# An antibody Fv against lipoate–protein ligase, substitution by substitution

Our starting design was an antibody Fv set against lipoate–protein ligase from a Candidatus Bathyarchaeota archaeon, possibly just one domain of the enzyme.

Target sequence: MKSFQGISEVKVPGGKLVRVKCAVEGDKISKIQITGDFFTHPEETIQRLEEELTGLEVDNEKIRSKVHEFFQRQECVLIGVGPGDFITAILKAASPQTPE

Starting design: VH: EVQLVESGAEVKKPGASVKVSCKASGYTFTEYLIHWVRQAPGQRLEWMGWIYPGKGVTKYSQKFQDRVTITRDTSASTAYMELSSLRSEDTAIYYCARGLGGRDSYGLRVLHGVSAYWGQGTLVTVSS VL: QSALTQPASVSGSPGQSITISCTGTSSDIGGYDDVSWFQQHPGKAPKLMLYDVSKRPSGVSSRFSGSKSGNTASLTISGLQAEDEADYYCSSQVDKIDSVFGGGTKLTVL

This is the structural model for those sequences.
Amino acid sequence: MKSFQGISEVKVPGGKLVRVKCAVEGDKISKIQITGDFFTHPEETIQRLEEELTGLEVDNEKIRSKVHEFFQRQECVLIGVGPGDFITAILKAASPQTPE
Amino acid sequence: EVQLVESGAEVKKPGASVKVSCKASGYTFTEYLIHWVRQAPGQRLEWMGWIYPGKGVTKYSQKFQDRVTITRDTSASTAYMELSSLRSEDTAIYYCARGLGGRDSYGLRVLHGVSAYWGQGTLVTVSS
Amino acid sequence: QSALTQPASVSGSPGQSITISCTGTSSDIGGYDDVSWFQQHPGKAPKLMLYDVSKRPSGVSSRFSGSKSGNTASLTISGLQAEDEADYYCSSQVDKIDSVFGGGTKLTVL
Repeated sequence: MKSFQGISEVKVPGGKLVRVKCAVEGDKISKIQITGDFFTHPEETIQRLEEELTGLEVDNEKIRSKVHEFFQRQECVLIGVGPGDFITAILKAASPQTPE
Repeated sequence: EVQLVESGAEVKKPGASVKVSCKASGYTFTEYLIHWVRQAPGQRLEWMGWIYPGKGVTKYSQKFQDRVTITRDTSASTAYMELSSLRSEDTAIYYCARGLGGRDSYGLRVLHGVSAYWGQGTLVTVSS
Repeated sequence: QSALTQPASVSGSPGQSITISCTGTSSDIGGYDDVSWFQQHPGKAPKLMLYDVSKRPSGVSSRFSGSKSGNTASLTISGLQAEDEADYYCSSQVDKIDSVFGGGTKLTVL
């Protein structure tokens, strides 16, 4: 029943920036936008990833598995970042933004 | 040793096309970007585009996209840049350059776009 | 297309430090850490000296260092030597569309 929005930025050492905006409703990702100065081909690759993450339960291992499986399955070109950098940014954005 | 060896100098007339080759050795050709960059006499370096030889995917500078075609032959470990509708201002040295590689947070290979290893350059002269 | 601005020339004496600036916008240098620097001697291909603002590839002297502040990147050469006399170009990416280069700076060692 909890809803929130999260934003993250990850600057990859030696690489590019990843930004994630994420809305969580009822423990699930209701909306996610992944942007940055990395390059993808086909150009719809990130849109497809966003579609597969939408509706996914916010769980660290489910998110990691989904992203890993996606990039292992997809015949795509990714320049400037790797799949792990997306995982890092998505987990940060999908987590409650609460300091201790 | 990473080496990029370009084809020899060319003299062309306005309106013609030129195709410059760039033969790579000392690394796995399909795993790194190849950039094309030109330099007119006394002028700055000018990025034209890149190719990822593993998939044949290209990205072109907006300035050149209507006239440049970048291709590759993976069996020959060779990239090509073809520039059409040549003008006198296309007189320049044309370089190919290989990008760097890198690693992500999980240690997997990442393509980096920085032009690290350069060919010797190919002079193309366009004159009537 | 945006271009990066460099001074046309700089000069220094052997042993001194010099700095070459490269000014862009918030859409390139100000927004991203992918600034590179190239050294070019007459008649030779460019050589990568720095990438990602401050990282040196293998074989490049620690006399070469880089930084940025706001929309301006800087290349600093310490312990200036005669062989450092060359043209220097900065480069950055603009929104994944193009790589852009600065106009170049001629370094003279007096």

Every structure and effect here came from comparing predicted interfaces, and none was measured. H: and L: mark the antibody's heavy and light chains, each numbered sequentially, and residues without a prefix belong to the target.

The heavy chain covered a largely hydrophobic patch formed by F39, V77 and I79, while its CDR-H3 loop reached to G80 and the helix bearing G84. The light chain faced the more polar side, around K16 and D37. Each mutant was compared with the parent, the best design up to that point.

## 1. L:D33->E

We began in CDR-L1 with L:D33->E, where the aspartate only grazed K11. Predicted affinity was essentially unchanged, so the parent stayed. The longer glutamate rested against G15, apparently too modest a contact to matter.

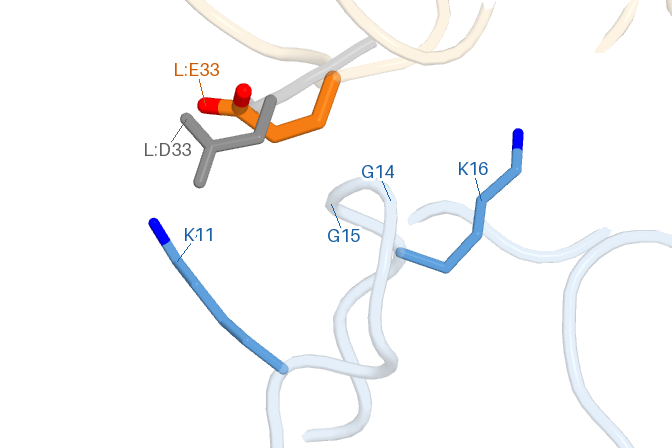
L:D33->E near K11, G14, G15 and K16, with the old side chain gray, the new one orange and target residues blue. These views use one predicted model apiece and draw its polar contacts as dashes; the description keeps to bonds found in a majority of the models.

## 2. H:S105->D + L:D34->N

In CDR-H3, H:S105 had no persistent contact, whereas L:D34 formed a salt bridge with K16. The pair was expected to leave affinity about level and was dropped. H:D105 found no partner, and the neutral L:N34 merely brushed G14, G15 and K16. However, L:D33 gained a salt bridge with K11, so one ion pair may have replaced another.

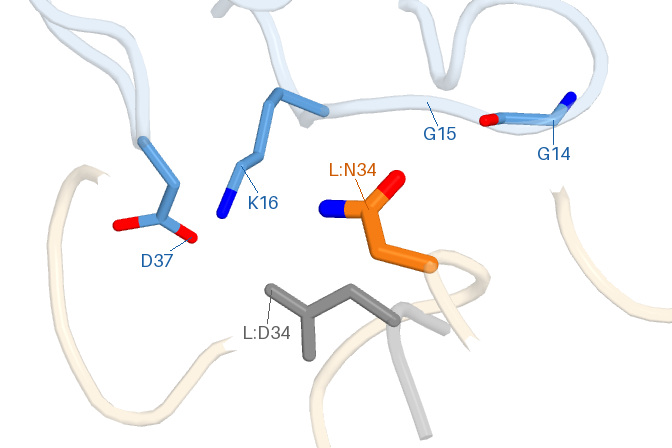
L:D34->N beside G14, G15, K16 and D37.

## 3. H:L33->V + H:K55->E

H:L33 lay against I79, and H:K55, in CDR-H2, touched V77 and paired with E75. This mutant was expected to reduce affinity sharply, and we kept the parent. The model could not place the antibody reliably, leaving no new contacts to interpret. Repulsion from E75 and a shorter reach toward I79 were both plausible causes.

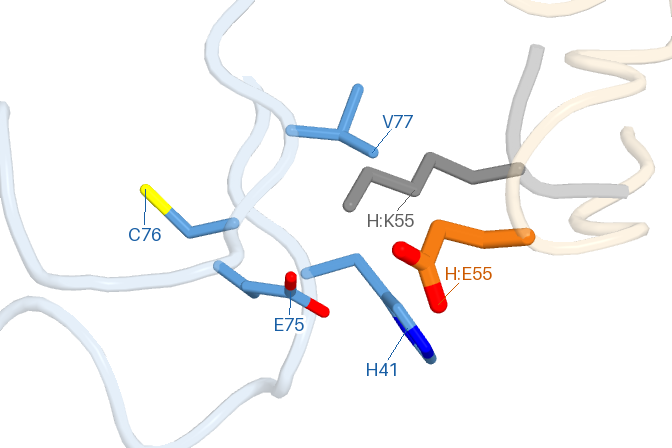
H:K55->E with H41, E75, C76 and V77.

## 4. L:K96->G

The lysine in CDR-L3 hydrogen-bonded to the G36 backbone and leaned on D37. Removing its side chain was expected to enhance affinity, and this mutant became the parent. The glycine made only faint contact with F39 and I79, which hardly explained the gain. Less bulk or a more flexible loop may have let the antibody settle better.

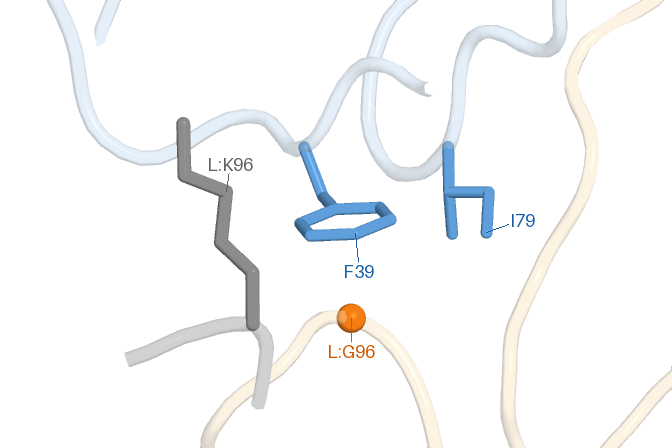
L:K96->G near F39 and I79, with the old binder overlaid on the new pose.

## 5. H:L111->V

This CDR-H3 leucine held I79 with its side chain and hydrogen-bonded to G80, backbone to backbone. Valine was expected to reduce affinity and was rejected. The backbone bond survived but the I79 contact vanished, suggesting that valine was too short to cover this hydrophobic spot.

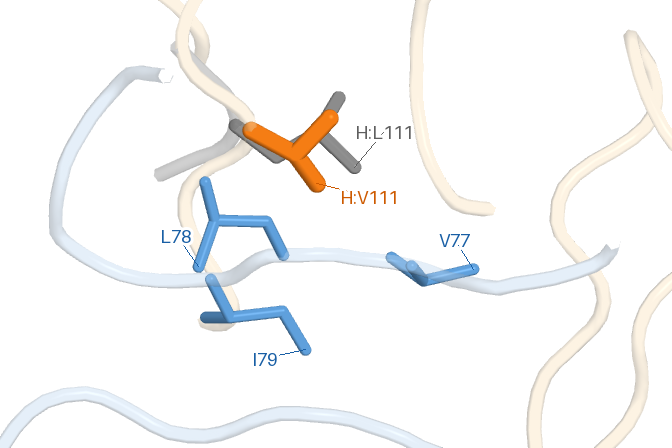
H:L111->V alongside V77, L78 and I79.

## 6. H:K55->I + H:Y106->F

In this parent, H:K55 touched C76 and hydrogen-bonded to its backbone. H:Y106 lay across R64, G84 and I87, with a hydrogen bond to R64. We expected reduced affinity from the pair, so the parent stood.

H:I55 met V77, while H:F106 only skimmed R64 and H68. Neither side chain could hydrogen-bond, and nearby contacts with V81 and G82 also disappeared. Lost polar anchoring was a likely cause, though neither substitution could be singled out.

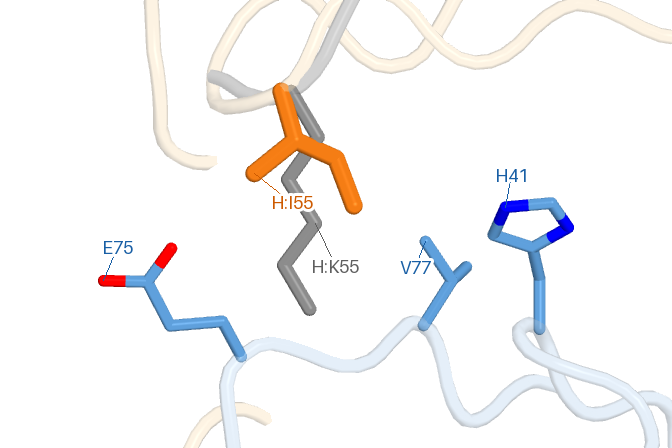
H:K55->I near H41, E75 and V77, with the old binder overlaid on the new pose.

## 7. H:H112->L + L:K55->N

H:H112, in CDR-H3, had no lasting partner, and L:K55, in CDR-L2, just reached P13. Together the substitutions were expected to enhance affinity, and both were carried forward. H:L112 settled against G14 and G80, while L:N55 stayed clear of the target. Glycines leave backbone exposed for a nonpolar side chain to cover, which may have helped, but the leucine was never tested alone.

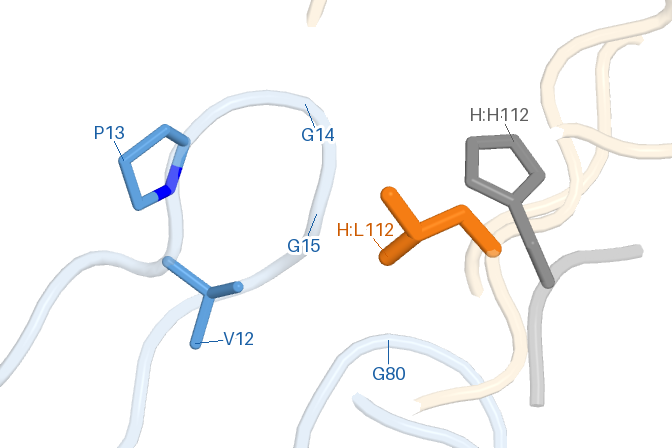
H:H112->L among V12, P13, G14, G15 and G80.

## 8. L:Y32->F + L:I97->Y

L:Y32 lightly touched L17 and D37, and L:I97 sat against I79. No appreciable change in affinity was predicted, and neither substitution was kept. L:F32 rested on D37, L:Y97 spread over K16, I79 and G80, and L:Q93 gained a backbone hydrogen bond with K16. Why this broader contact brought no benefit was unclear.

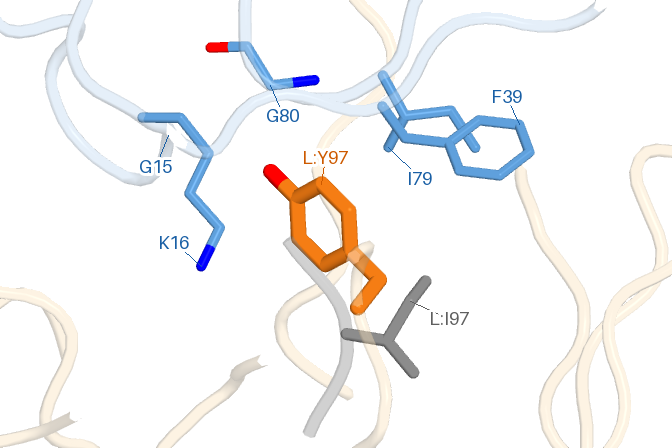
L:I97->Y with G15, K16, F39, I79 and G80.

## 9. H:G113->F + L:D33->E

H:G113, in CDR-H3, scarcely met I79, and L:D33 now had no regular contact. Enhanced affinity was expected, making this double mutant the parent. The phenylalanine fitted against K16, F39 and I79, while the glutamate grazed K11. Since L:D33->E alone had been neutral in the starting design, the gain probably came from the ring filling hydrophobic space that glycine had left open.

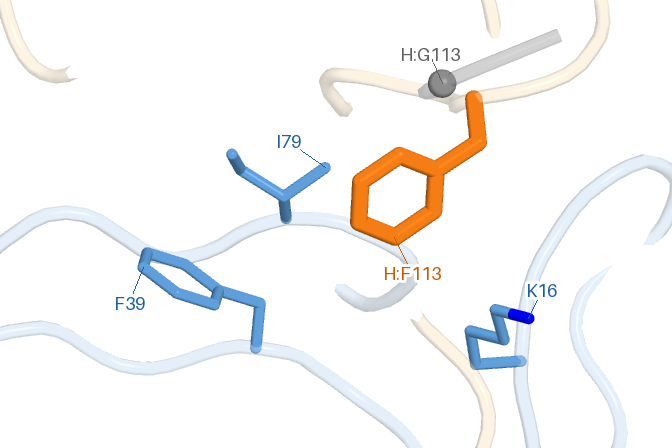
H:G113->F beside K16, F39 and I79.

## 10. H:L33->V + L:Y32->I

Here H:L33 contacted I79, and L:Y32 contacted D37. The combination was expected to reduce affinity and was set aside. Valine still reached I79, isoleucine touched L17 and D37, and an unfavorable approach between L:D34 and D37 even disappeared. The contacts therefore did not explain the loss, although the smaller side chains may have fitted less snugly.

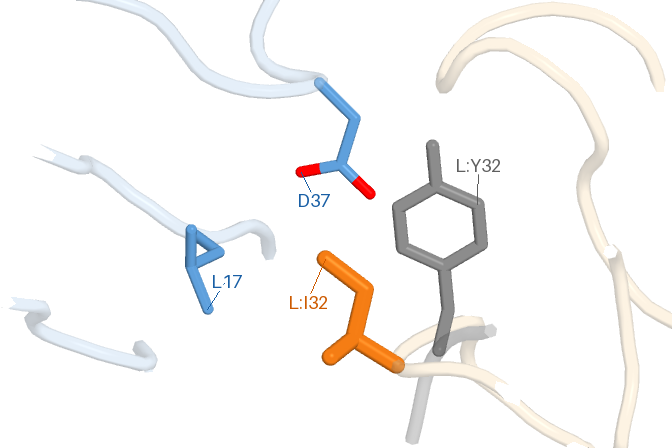
L:Y32->I next to L17 and D37.

## 11. H:R103->Y + H:S105->N

H:R103 only brushed V12, but H:S105 by now hydrogen-bonded to D85 and T88 in the helix. With both replaced, the expectation was reduced affinity, and the parent remained. Neither new residue kept hold of the target. Losing the serine's bonds seemed the likelier cause, though the arginine's part could not be separated.

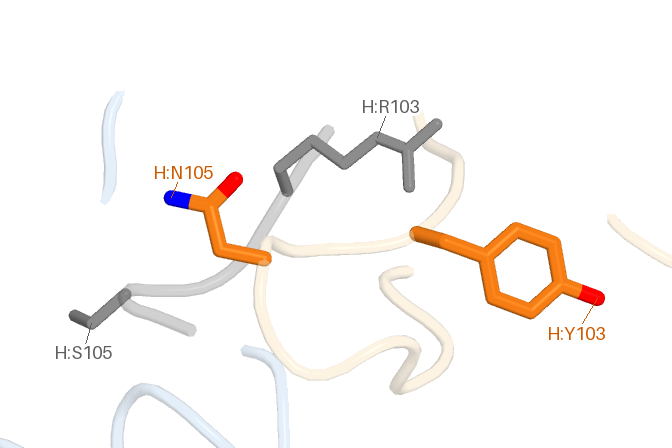
H:R103->Y + H:S105->N, with the old binder overlaid on the new pose and no target residue near enough to draw.

## 12. H:D104->S + H:S105->D

H:D104 lay against G82 and G84 and hydrogen-bonded to the G84 backbone, despite the like charge of D85 nearby. H:S105 bonded to D85 and T88. Swapping the two was expected to reduce affinity, so we did not keep it.

H:S104 lost contact, while H:D105 touched G82 and P83 and inherited both the G84 bond and the awkward neighbor. H:R103 gained a salt bridge with D85, but the serine's bonds were gone, as were heavy-chain contacts with R64, C76 and part of V77. The loop seemed to have rearranged to keep an aspartate at the helix, at a cost elsewhere.

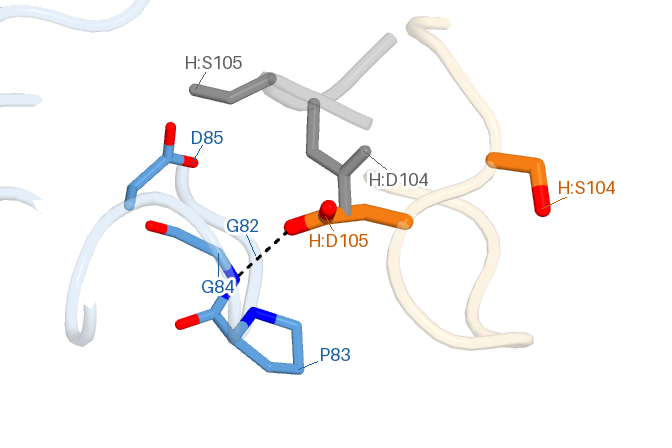
H:D104->S + H:S105->D near G82, P83, G84 and D85, with the old binder overlaid on the new pose.

## 13. H:D104->Y

This time the aspartate contacting G82 and G84 was changed alone. Tyrosine was expected to reduce affinity greatly and was discarded. It found no stable partner, and the antibody shifted, breaking the bond from H:S105 to D85, the bond from H:K55 to C76 and the contact of H:V57 with V77. Exposed backbone NH groups at the start of a helix suit a small carboxylate, so the aspartate probably anchored the pose.

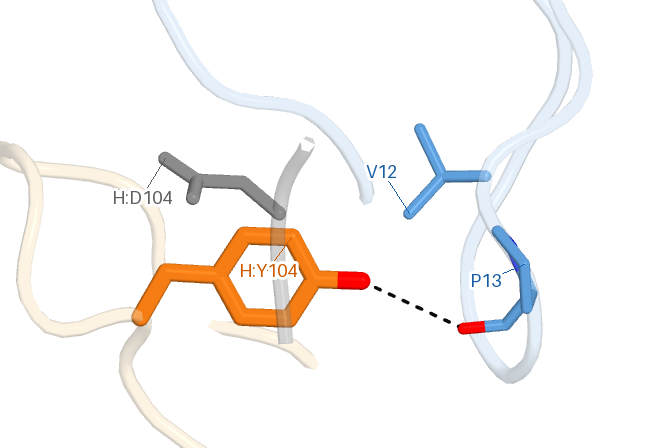
H:D104->Y near V12 and P13, with the old binder overlaid on the new pose.

## 14. H:Y106->D

The tyrosine hydrogen-bonded to R64 and covered R64, G84 and I87. Expected affinity hardly moved with aspartate, and the parent was retained. H:D106 formed a salt bridge with R64 and still touched G84, although H:D104 no longer lay against that glycine. The ion pair may have offset the lost surface, suggesting that a polar link to R64 mattered more than a ring.

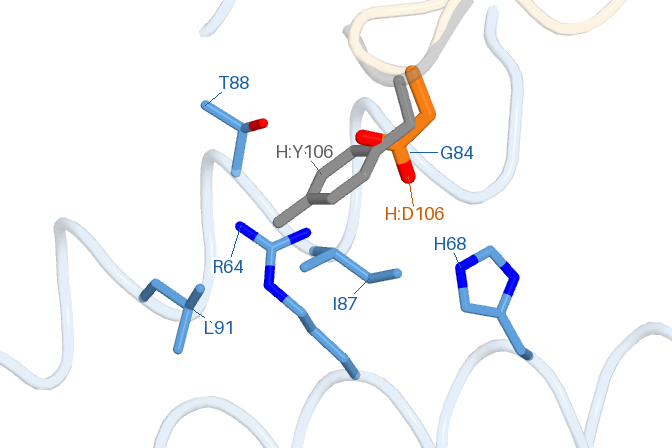
H:Y106->D with R64, H68, G84, I87, T88 and L91.

## 15. H:L111->W + L:Y51->K

H:L111 held I79 and bonded to the G80 backbone, while the framework residue L:Y51 rested on G14. A large reduction in affinity was expected, and the parent stayed.

Tryptophan preserved both leucine interactions, but lysine barely reached G14. Elsewhere, H:Y52 gained contact with I79 and H:K55 paired with E75. The contacts did not account for so large a loss. Crowding by tryptophan, or a positive charge near K11 and K16, might have contributed.

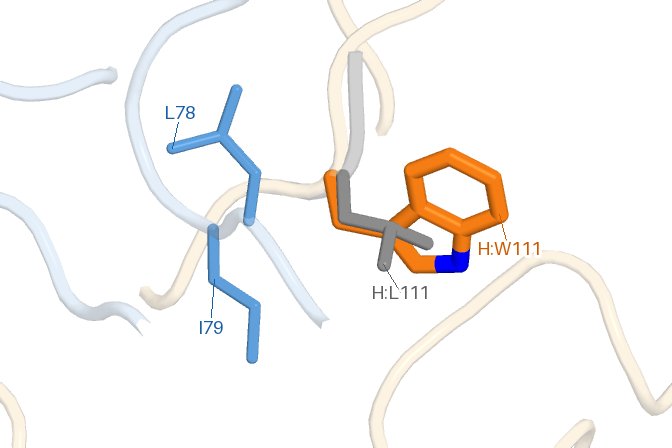
H:L111->W beside L78 and I79.

## What the predictions favored

The best design was mutant 9, carrying H:H112->L + H:G113->F + L:D33->E + L:K55->N + L:K96->G. Its interface was confidently modelled, and it was expected to enhance affinity greatly over the start.

Final design: VH: EVQLVESGAEVKKPGASVKVSCKASGYTFTEYLIHWVRQAPGQRLEWMGWIYPGKGVTKYSQKFQDRVTITRDTSASTAYMELSSLRSEDTAIYYCARGLGGRDSYGLRVLLFVSAYWGQGTLVTVSS VL: QSALTQPASVSGSPGQSITISCTGTSSDIGGYEDVSWFQQHPGKAPKLMLYDVSNRPSGVSSRFSGSKSGNTASLTISGLQAEDEADYYCSSQVDGIDSVFGGGTKLTVL

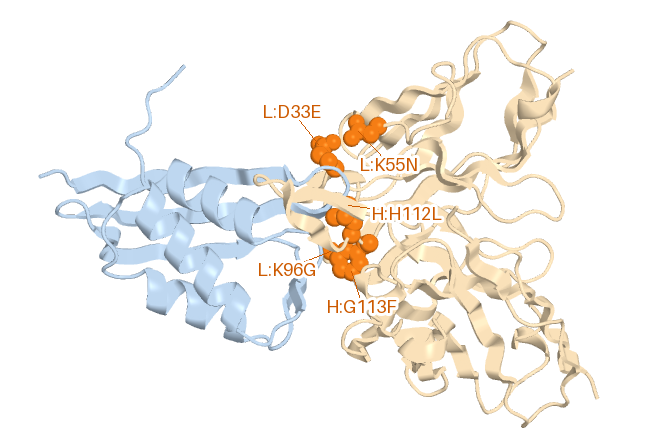
The final complex, with the target pale blue, the binder pale orange and side chains that differ from the start as orange spheres.

Above all, the predictions favored hydrophobic cover for F39 and I79, supplied by H:L33, H:W50, H:L111 and H:F113, with H:L112 over G14 and G80. They favored small polar residues at the helix, H:D104 for the G84 backbone and H:S105 for D85 and T88. At position H:106, either tyrosine or aspartate could engage R64. Around the rim, the best design kept H:K55 near C76, L:Y51 on G14, and L:D34 and L:D52 paired with K16 and K11, while glycine was preferred to lysine at L:96.

The clearest things to avoid were bulk at H:104 and shortening H:L111. Replacing H:L33, H:K55 or L:Y51 also accompanied lower predicted affinity, though only in double mutants.